The starting design is an 81-residue minibinder that lays its third helix across a largely hydrophobic face of the target, a helix-turn-helix conjugative transposon-like domain-containing protein from Bacilli.

Target: MVDKQRNQHYPLVPISIILSALKEDPISIKMILKHYHGYITKLCLKNGFNEVGQFITYVDEYMLRQLEIKLIEAILKFKVN

Starting design: SEEEERRDRLRLNNEVERQIRQPPEDASPEEREAHFAAADRLVRRLEEVAERHKDPEKQFSAAVARLMLEEFRKDDEAAQQ

Here is the predicted structure of the unmutated complex.
Amino acid sequence: MVDKQRNQHYPLVPISIILSALKEDPISIKMILKHYHGYITKLCLKNGFNEVGQFITYVDEYMLRQLEIKLIEAILKFKVN
Amino acid sequence: SEEEERRDRLRLNNEVERQIRQPPEDASPEEREAHFAAADRLVRRLEEVAERHKDPEKQFSAAVARLMLEEFRKDDEAAQQ
């Protein structure tokens, strides 16, 4: 049996990318944001019903924006000891 | 082994995803406090493990988890006013 779902886990961000982002490299910052984007989007999912009564899942865009802003802040403030 | 360590990290990250989110909309005040208390305990464990190992990748992941928890807490407080 192929176990593709088990291979889609949430890995850590490699240290080389973190270090480049601390030097404010915009490509590395974008890579970190992309790495976390799927994760934080899942955390911002809400359930509801549309105008015709169908069950829908949608993204809380306000919360997603807040998490992205905070992620950028975390990158810029992070200190490697 | 390295694979066992990766699976343990994945299991812990999945637990973080489950805990670091909005509490149920119909949760009582006590249930909301218990939700965030459990999430805070988990994040503190992530922080402690990362510091014990002096592992920058885990330190960064824990910092992100802390920021997300605080954002969800702030969002929940605003929704309850």

Along that helix, the binder's Phe60, Val64, Met68 and Phe72 meet the target's helices, while Glu57 lies against the target's stretch from Leu12 to Ile15. The binder's first helix adds contacts through Arg9, Asn13 and Glu17.

All structures and outcomes here come from computation rather than experiment. Each trial makes one mutation in the reference, the best binder so far.

## Trial 1: Glu17

What does arginine in place of Glu17 do?

Result: The variant ranks lower. Glu17 rests on the target's Tyr39 and forms a salt bridge with its Lys42. Arginine yields no reliable pose, perhaps because it brings positive charge toward that lysine.

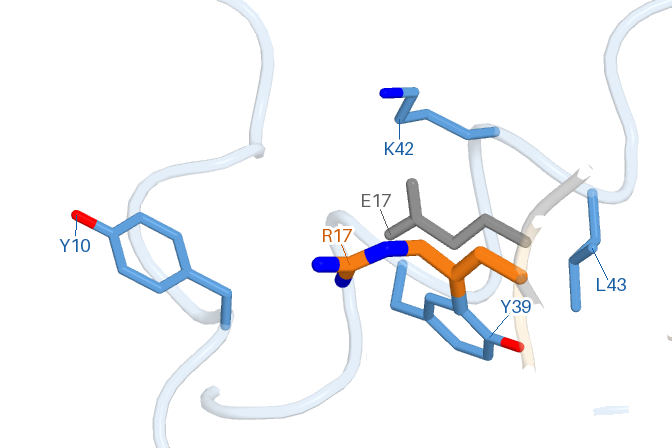
Arginine (orange) in place of Glu17 (gray), with the target's Tyr39 and Lys42 in blue. Here and below, any dashes link polar atoms that lie close in one sampled model; a bond that most other predictions lack is treated as absent in the text.

## Trial 2: Glu17

How about a neutral residue, asparagine in place of Glu17?

Result: The modelled interaction gets weaker. The binder cannot be placed with confidence; plausibly, this short side chain gives up the salt bridge and offers little in return.

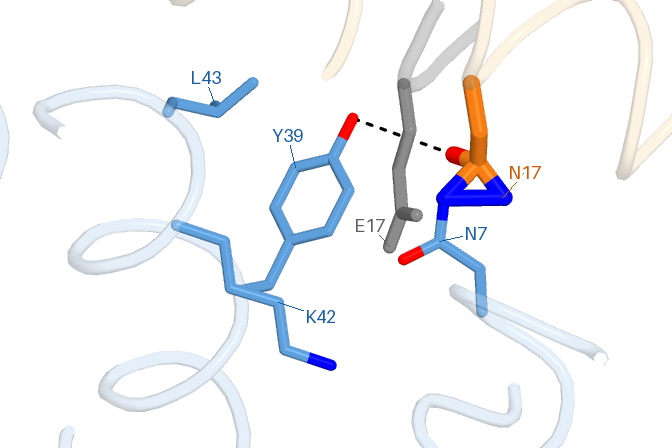
Asparagine in place of Glu17, with the target's Tyr39 and Lys42.

## Trial 3: Glu17

And phenylalanine in place of Glu17?

Result: This design ranks higher and becomes the reference. The salt bridge goes, but the ring lies against the target's Tyr36 and Tyr39, and the backbone hydrogen-bonds to Tyr39. Aromatic packing seems to suit this spot better than charge pairing, though contacts along the binder's third helix also shift.

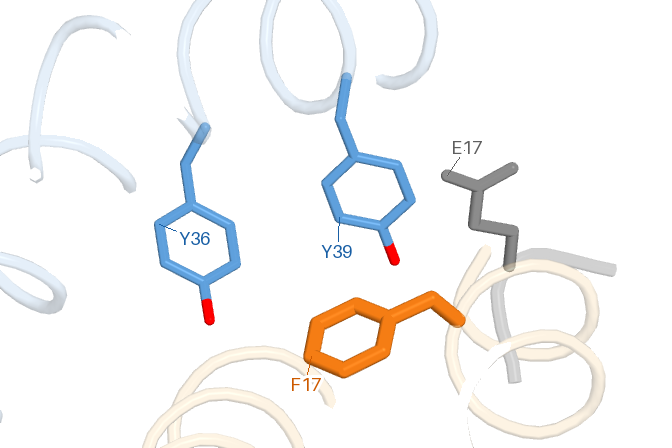
Phenylalanine in place of Glu17, with the target's Tyr36 and Tyr39 and the old binder laid onto the new pose.

## Trial 4: Ser61

What follows from leucine in place of Ser61, on the third helix?

Result: The variant ranks far lower. Serine only grazes the target's Leu12 and Tyr36, and leucine gives no dependable pose. There may be room here only for a small side chain.

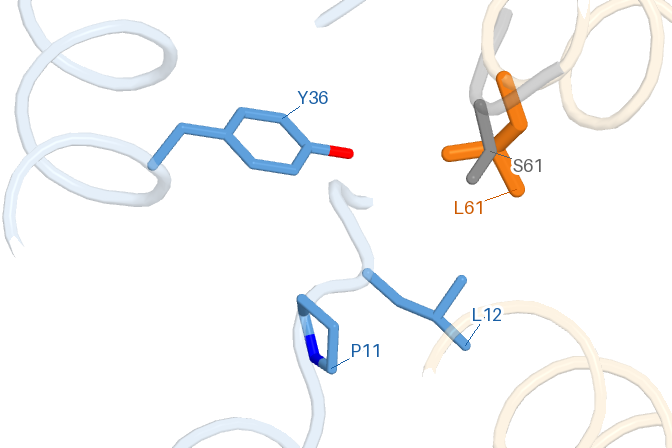
Leucine in place of Ser61, with the target's Leu12 and Tyr36.

## Trial 5: Glu71

Further along that helix, how does glycine in place of Glu71 fare?

Result: The modelled interaction gets much weaker. Glu71 leans on the target's Met63, Leu67 and Lys70. With glycine the pose is uncertain, probably because that packing disappears and the helix loosens.

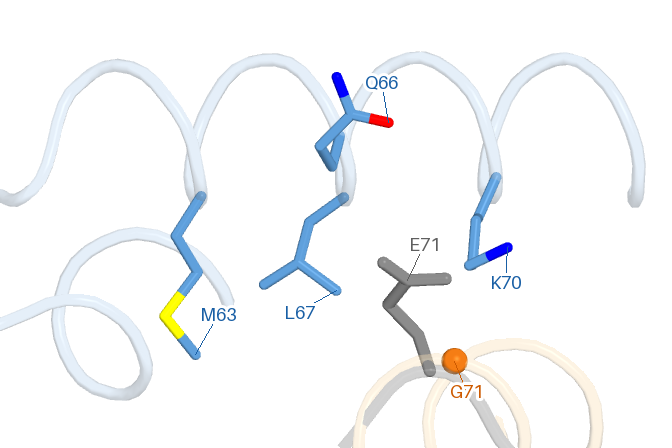
Glycine in place of Glu71, with the target's Met63, Leu67 and Lys70.

## Trial 6: Phe60

What happens with tryptophan in place of Phe60?

Result: It ranks far lower. Phe60 nestles among the target's Ile18, Ile32, Ile75 and Phe78. No convincing pose emerges with tryptophan, whose double ring may be too large for this pocket.

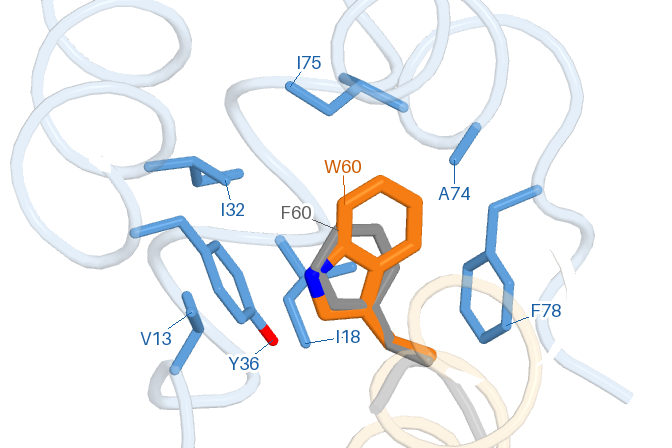
Tryptophan in place of Phe60, laid onto the earlier pose, with the target's Ile18, Ile32, Ile75 and Phe78.

## Trial 7: Glu57

What about tryptophan in place of Glu57?

Result: The modelled interaction becomes far weaker. Glu57 touches the target's Leu12, Pro14 and Ile15 and hydrogen-bonds to the backbone of Ile15. Tryptophan leaves the placement unresolved; a bulky hydrophobic group may be ill suited beside polar backbone.

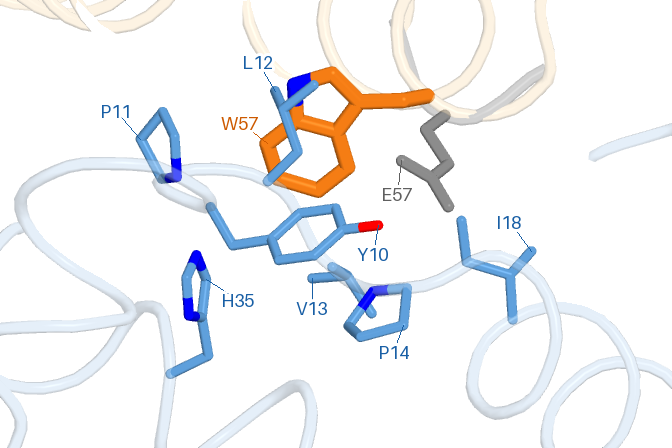
Tryptophan in place of Glu57, laid onto the earlier pose, with the target's Leu12 and Pro14.

## Trial 8: Phe60

Where does isoleucine in place of Phe60 rank?

Result: Far lower, and without a trustworthy pose. Isoleucine is hydrophobic too, but its shorter, branched shape presumably cannot fill the pocket as the flat ring does.

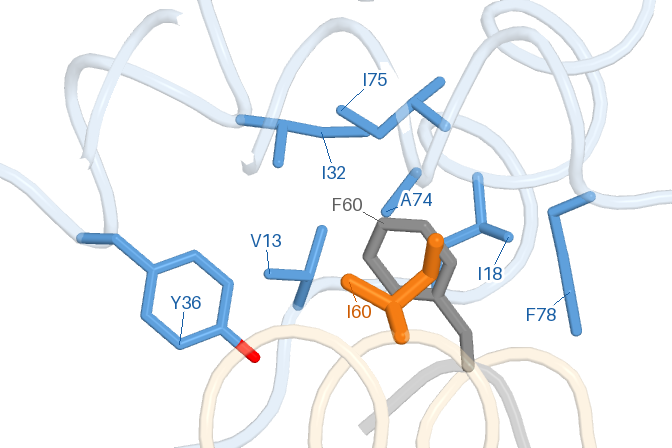
Isoleucine in place of Phe60, with the target's Ile18, Ile32, Ile75 and Phe78.

## Trial 9: Pro56

Early in the third helix, what does tryptophan in place of Pro56 do?

Result: The ranking is about the same, so proline stays. Tryptophan keeps the contact with the target's Ile15 and reaches its Leu19 and Val80, while the binder's Glu57 loses the target's Pro14. Gain and loss may cancel.

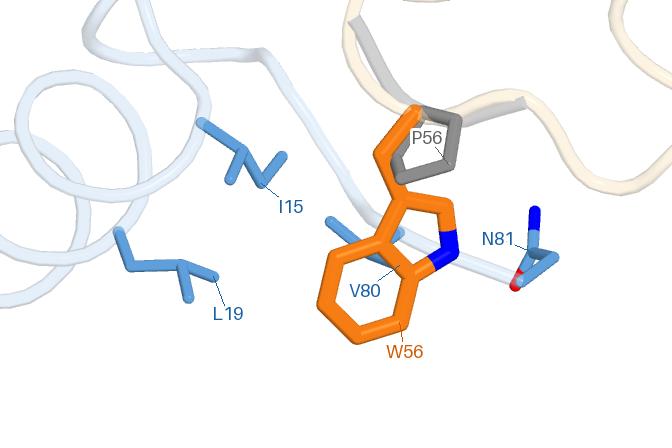
Tryptophan in place of Pro56, with the target's Ile15, Leu19 and Val80.

## Trial 10: Glu57

How does methionine in place of Glu57 compare?

Result: This variant ranks much lower, with no settled pose. Methionine is flexible like glutamate but nonpolar, which suggests that polarity matters beside the backbone of the target's Ile15.

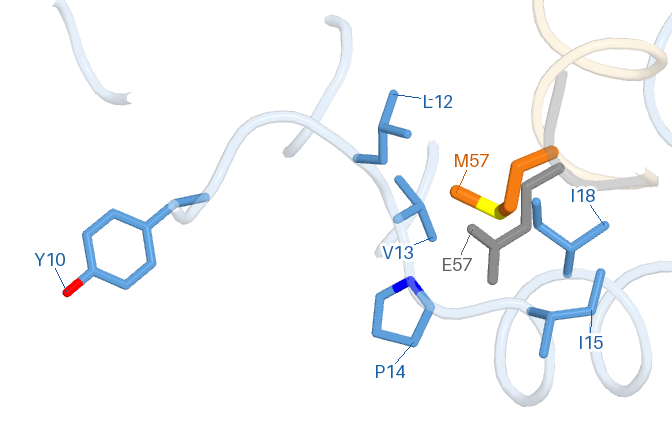
Methionine in place of Glu57, with the target's Leu12, Pro14 and Ile15.

## Trial 11: Phe72

What comes of valine in place of Phe72?

Result: The modelled interaction gets much stronger, and valine joins the reference. Phe72 touches the target's Leu43, Met63 and Leu67; valine keeps only Leu43. However, the binder's Asp75 gains a salt bridge to the target's Lys46, and the backbone of binder Ile20 hydrogen-bonds to target Tyr39. The smaller side chain probably lets the binder settle closer.

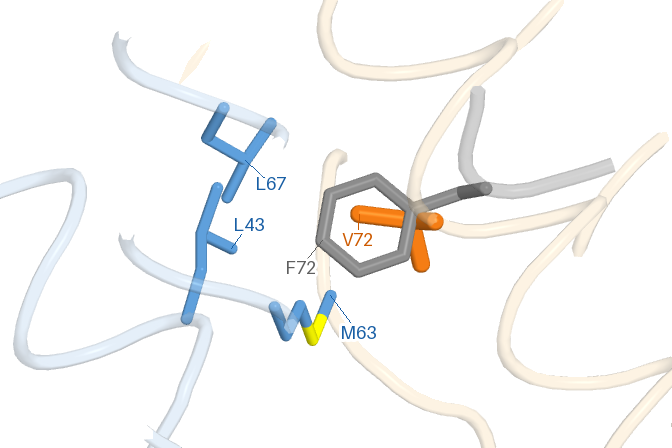
Valine in place of Phe72, with the target's Leu43, Met63 and Leu67.

## Trial 12: Phe60

What of another ring, histidine in place of Phe60?

Result: The design ranks far lower and has no reliable placement. The pocket around Phe60, now including the target's Val13, is nonpolar, and histidine is likely too small and polar for it.

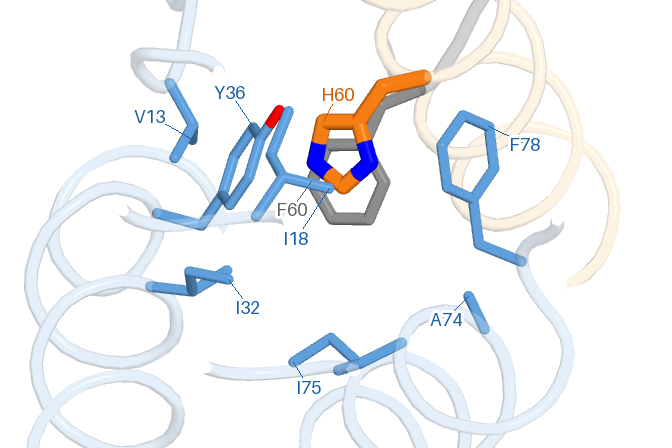
Histidine in place of Phe60, laid onto the earlier pose, with the target's Val13, Ile18, Ile32, Ile75 and Phe78.

## Trial 13: Met68

Midway along the third helix, how does phenylalanine in place of Met68 do?

Result: It ranks higher and is carried forward. The ring retains methionine's contacts with the target's Tyr36, Tyr39, Ile40 and Leu43 and adds the target's Leu67, apparently filling this tyrosine-lined patch more completely.

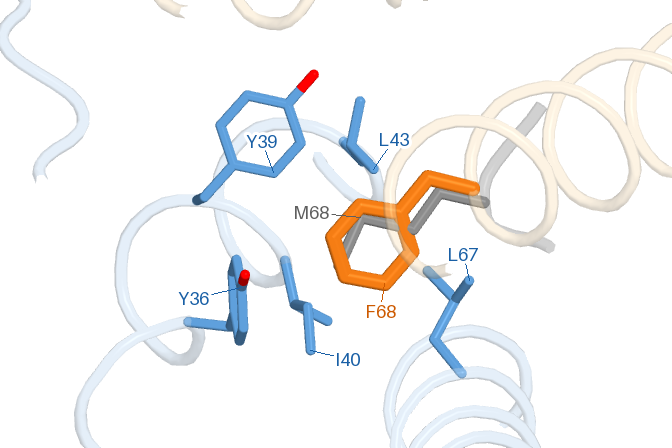
Phenylalanine in place of Met68, with the target's Tyr36, Tyr39, Ile40, Leu43 and Leu67.

## Trial 14: Arg18

Back on the first helix, what about leucine in place of Arg18?

Result: The modelled interaction hardly changes, and arginine remains. Arg18 touches the target's Gln8 and hydrogen-bonds to its backbone, whereas leucine rests on the target's Tyr10, seemingly an even trade.

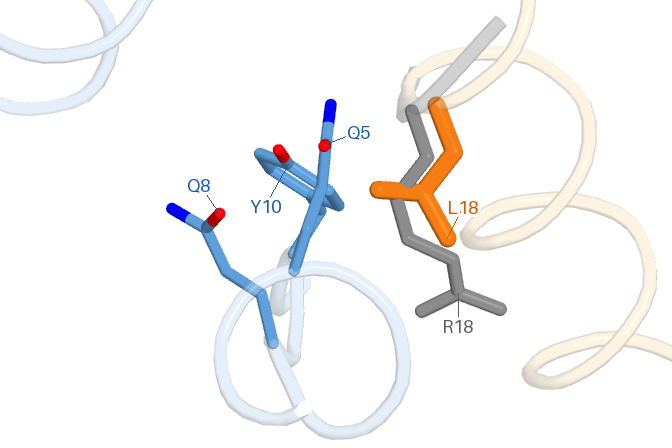
Leucine in place of Arg18, with the target's Gln8 and Tyr10.

## Trial 15: Gln22

In a binder loop, what is the effect of serine in place of Gln22?

Result: The variant ranks about level with the reference, which stands. Glutamine merely brushes the target's Leu43, Lys46 and Met63, and serine makes no lasting contact, so little seems to be at stake.

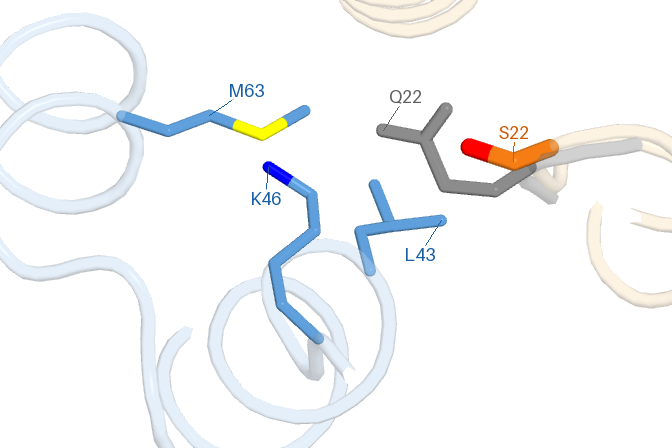
Serine in place of Gln22, with the target's Leu43, Lys46 and Met63.

## Trial 16: Gln59

On the third helix, how does tyrosine in place of Gln59 fare?

Result: The modelled interaction gets far weaker. Both residues lie against the target's Phe78. The binder's Phe68 loses the target's Leu67, while its Pro56 and Glu57 gain contacts. These shifts do not explain so large a drop.

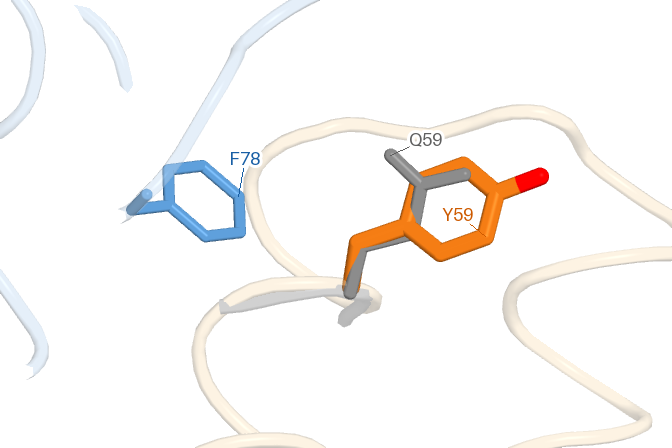
Tyrosine in place of Gln59, with the target's Phe78.

## Trial 17: Lys58

Next door, what does valine in place of Lys58 do?

Result: The design ranks higher and takes over as the reference. Lysine presses on the target's Leu12; valine scarcely reaches it, but the binder's Leu10 now does. The shorter side chain may make room for that leucine pairing.

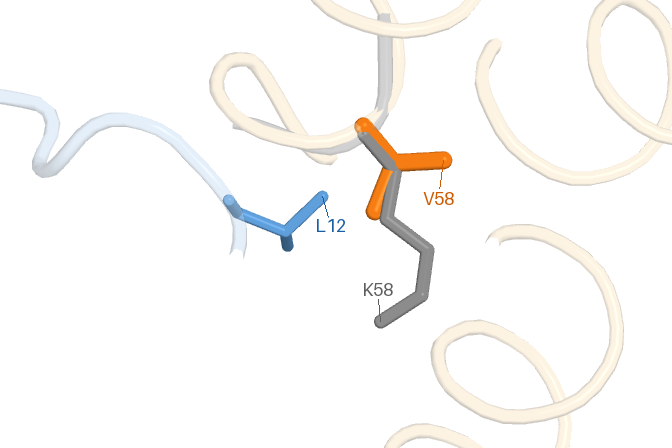
Valine in place of Lys58, with the target's Leu12.

## Trial 18: Glu57

What if the charge is reversed, with arginine in place of Glu57?

Result: The ranking is essentially unchanged, and glutamate stays. Arginine keeps the target's Leu12 and Ile15 but loses Pro14 and the backbone hydrogen bond, which therefore seems dispensable here. A long, charged side chain may suffice, although tryptophan and methionine are judged against an earlier reference.

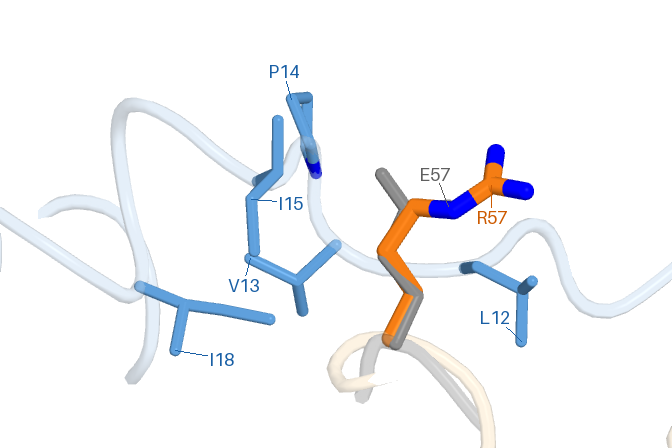
Arginine in place of Glu57, with the target's Leu12, Pro14 and Ile15.

## What this target wants

The best design carries Phe17, Val58, Phe68 and Val72. It ranks far higher than the start, and its interface is confidently predicted.

Final design: SEEEERRDRLRLNNEVFRQIRQPPEDASPEEREAHFAAADRLVRRLEEVAERHKDPEVQFSAAVARLFLEEVRKDDEAAQQ

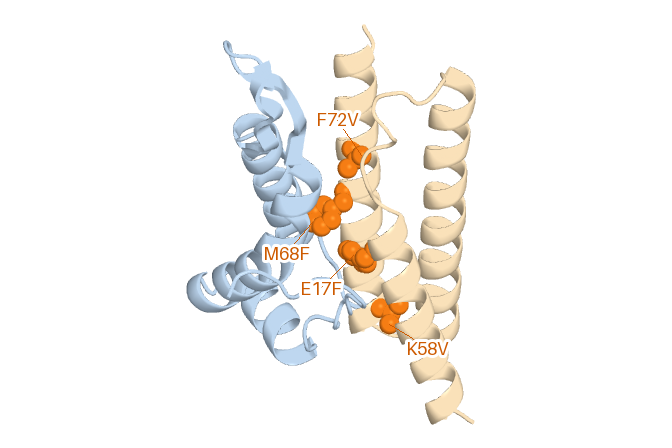
The final complex, with the target pale blue, the binder pale orange and the side chains that differ from the start as orange spheres.

The predictions favor phenylalanine at binder positions 17 and 68, against the target's Tyr36 and Tyr39, and at position 60, in the isoleucine-lined pocket. They favor compact valines at 58 and 72, where less bulk appears to let other contacts form, including the salt bridge from the binder's Asp75 to the target's Lys46. Around this core, they prefer a long, charged residue at binder position 57, a small one at 61 and glutamate at 71.

On the same evidence, a binder should avoid tryptophan, isoleucine or histidine at 60, arginine or asparagine at 17, large hydrophobic residues at 57 and 61, tyrosine at 59 and glycine at 71.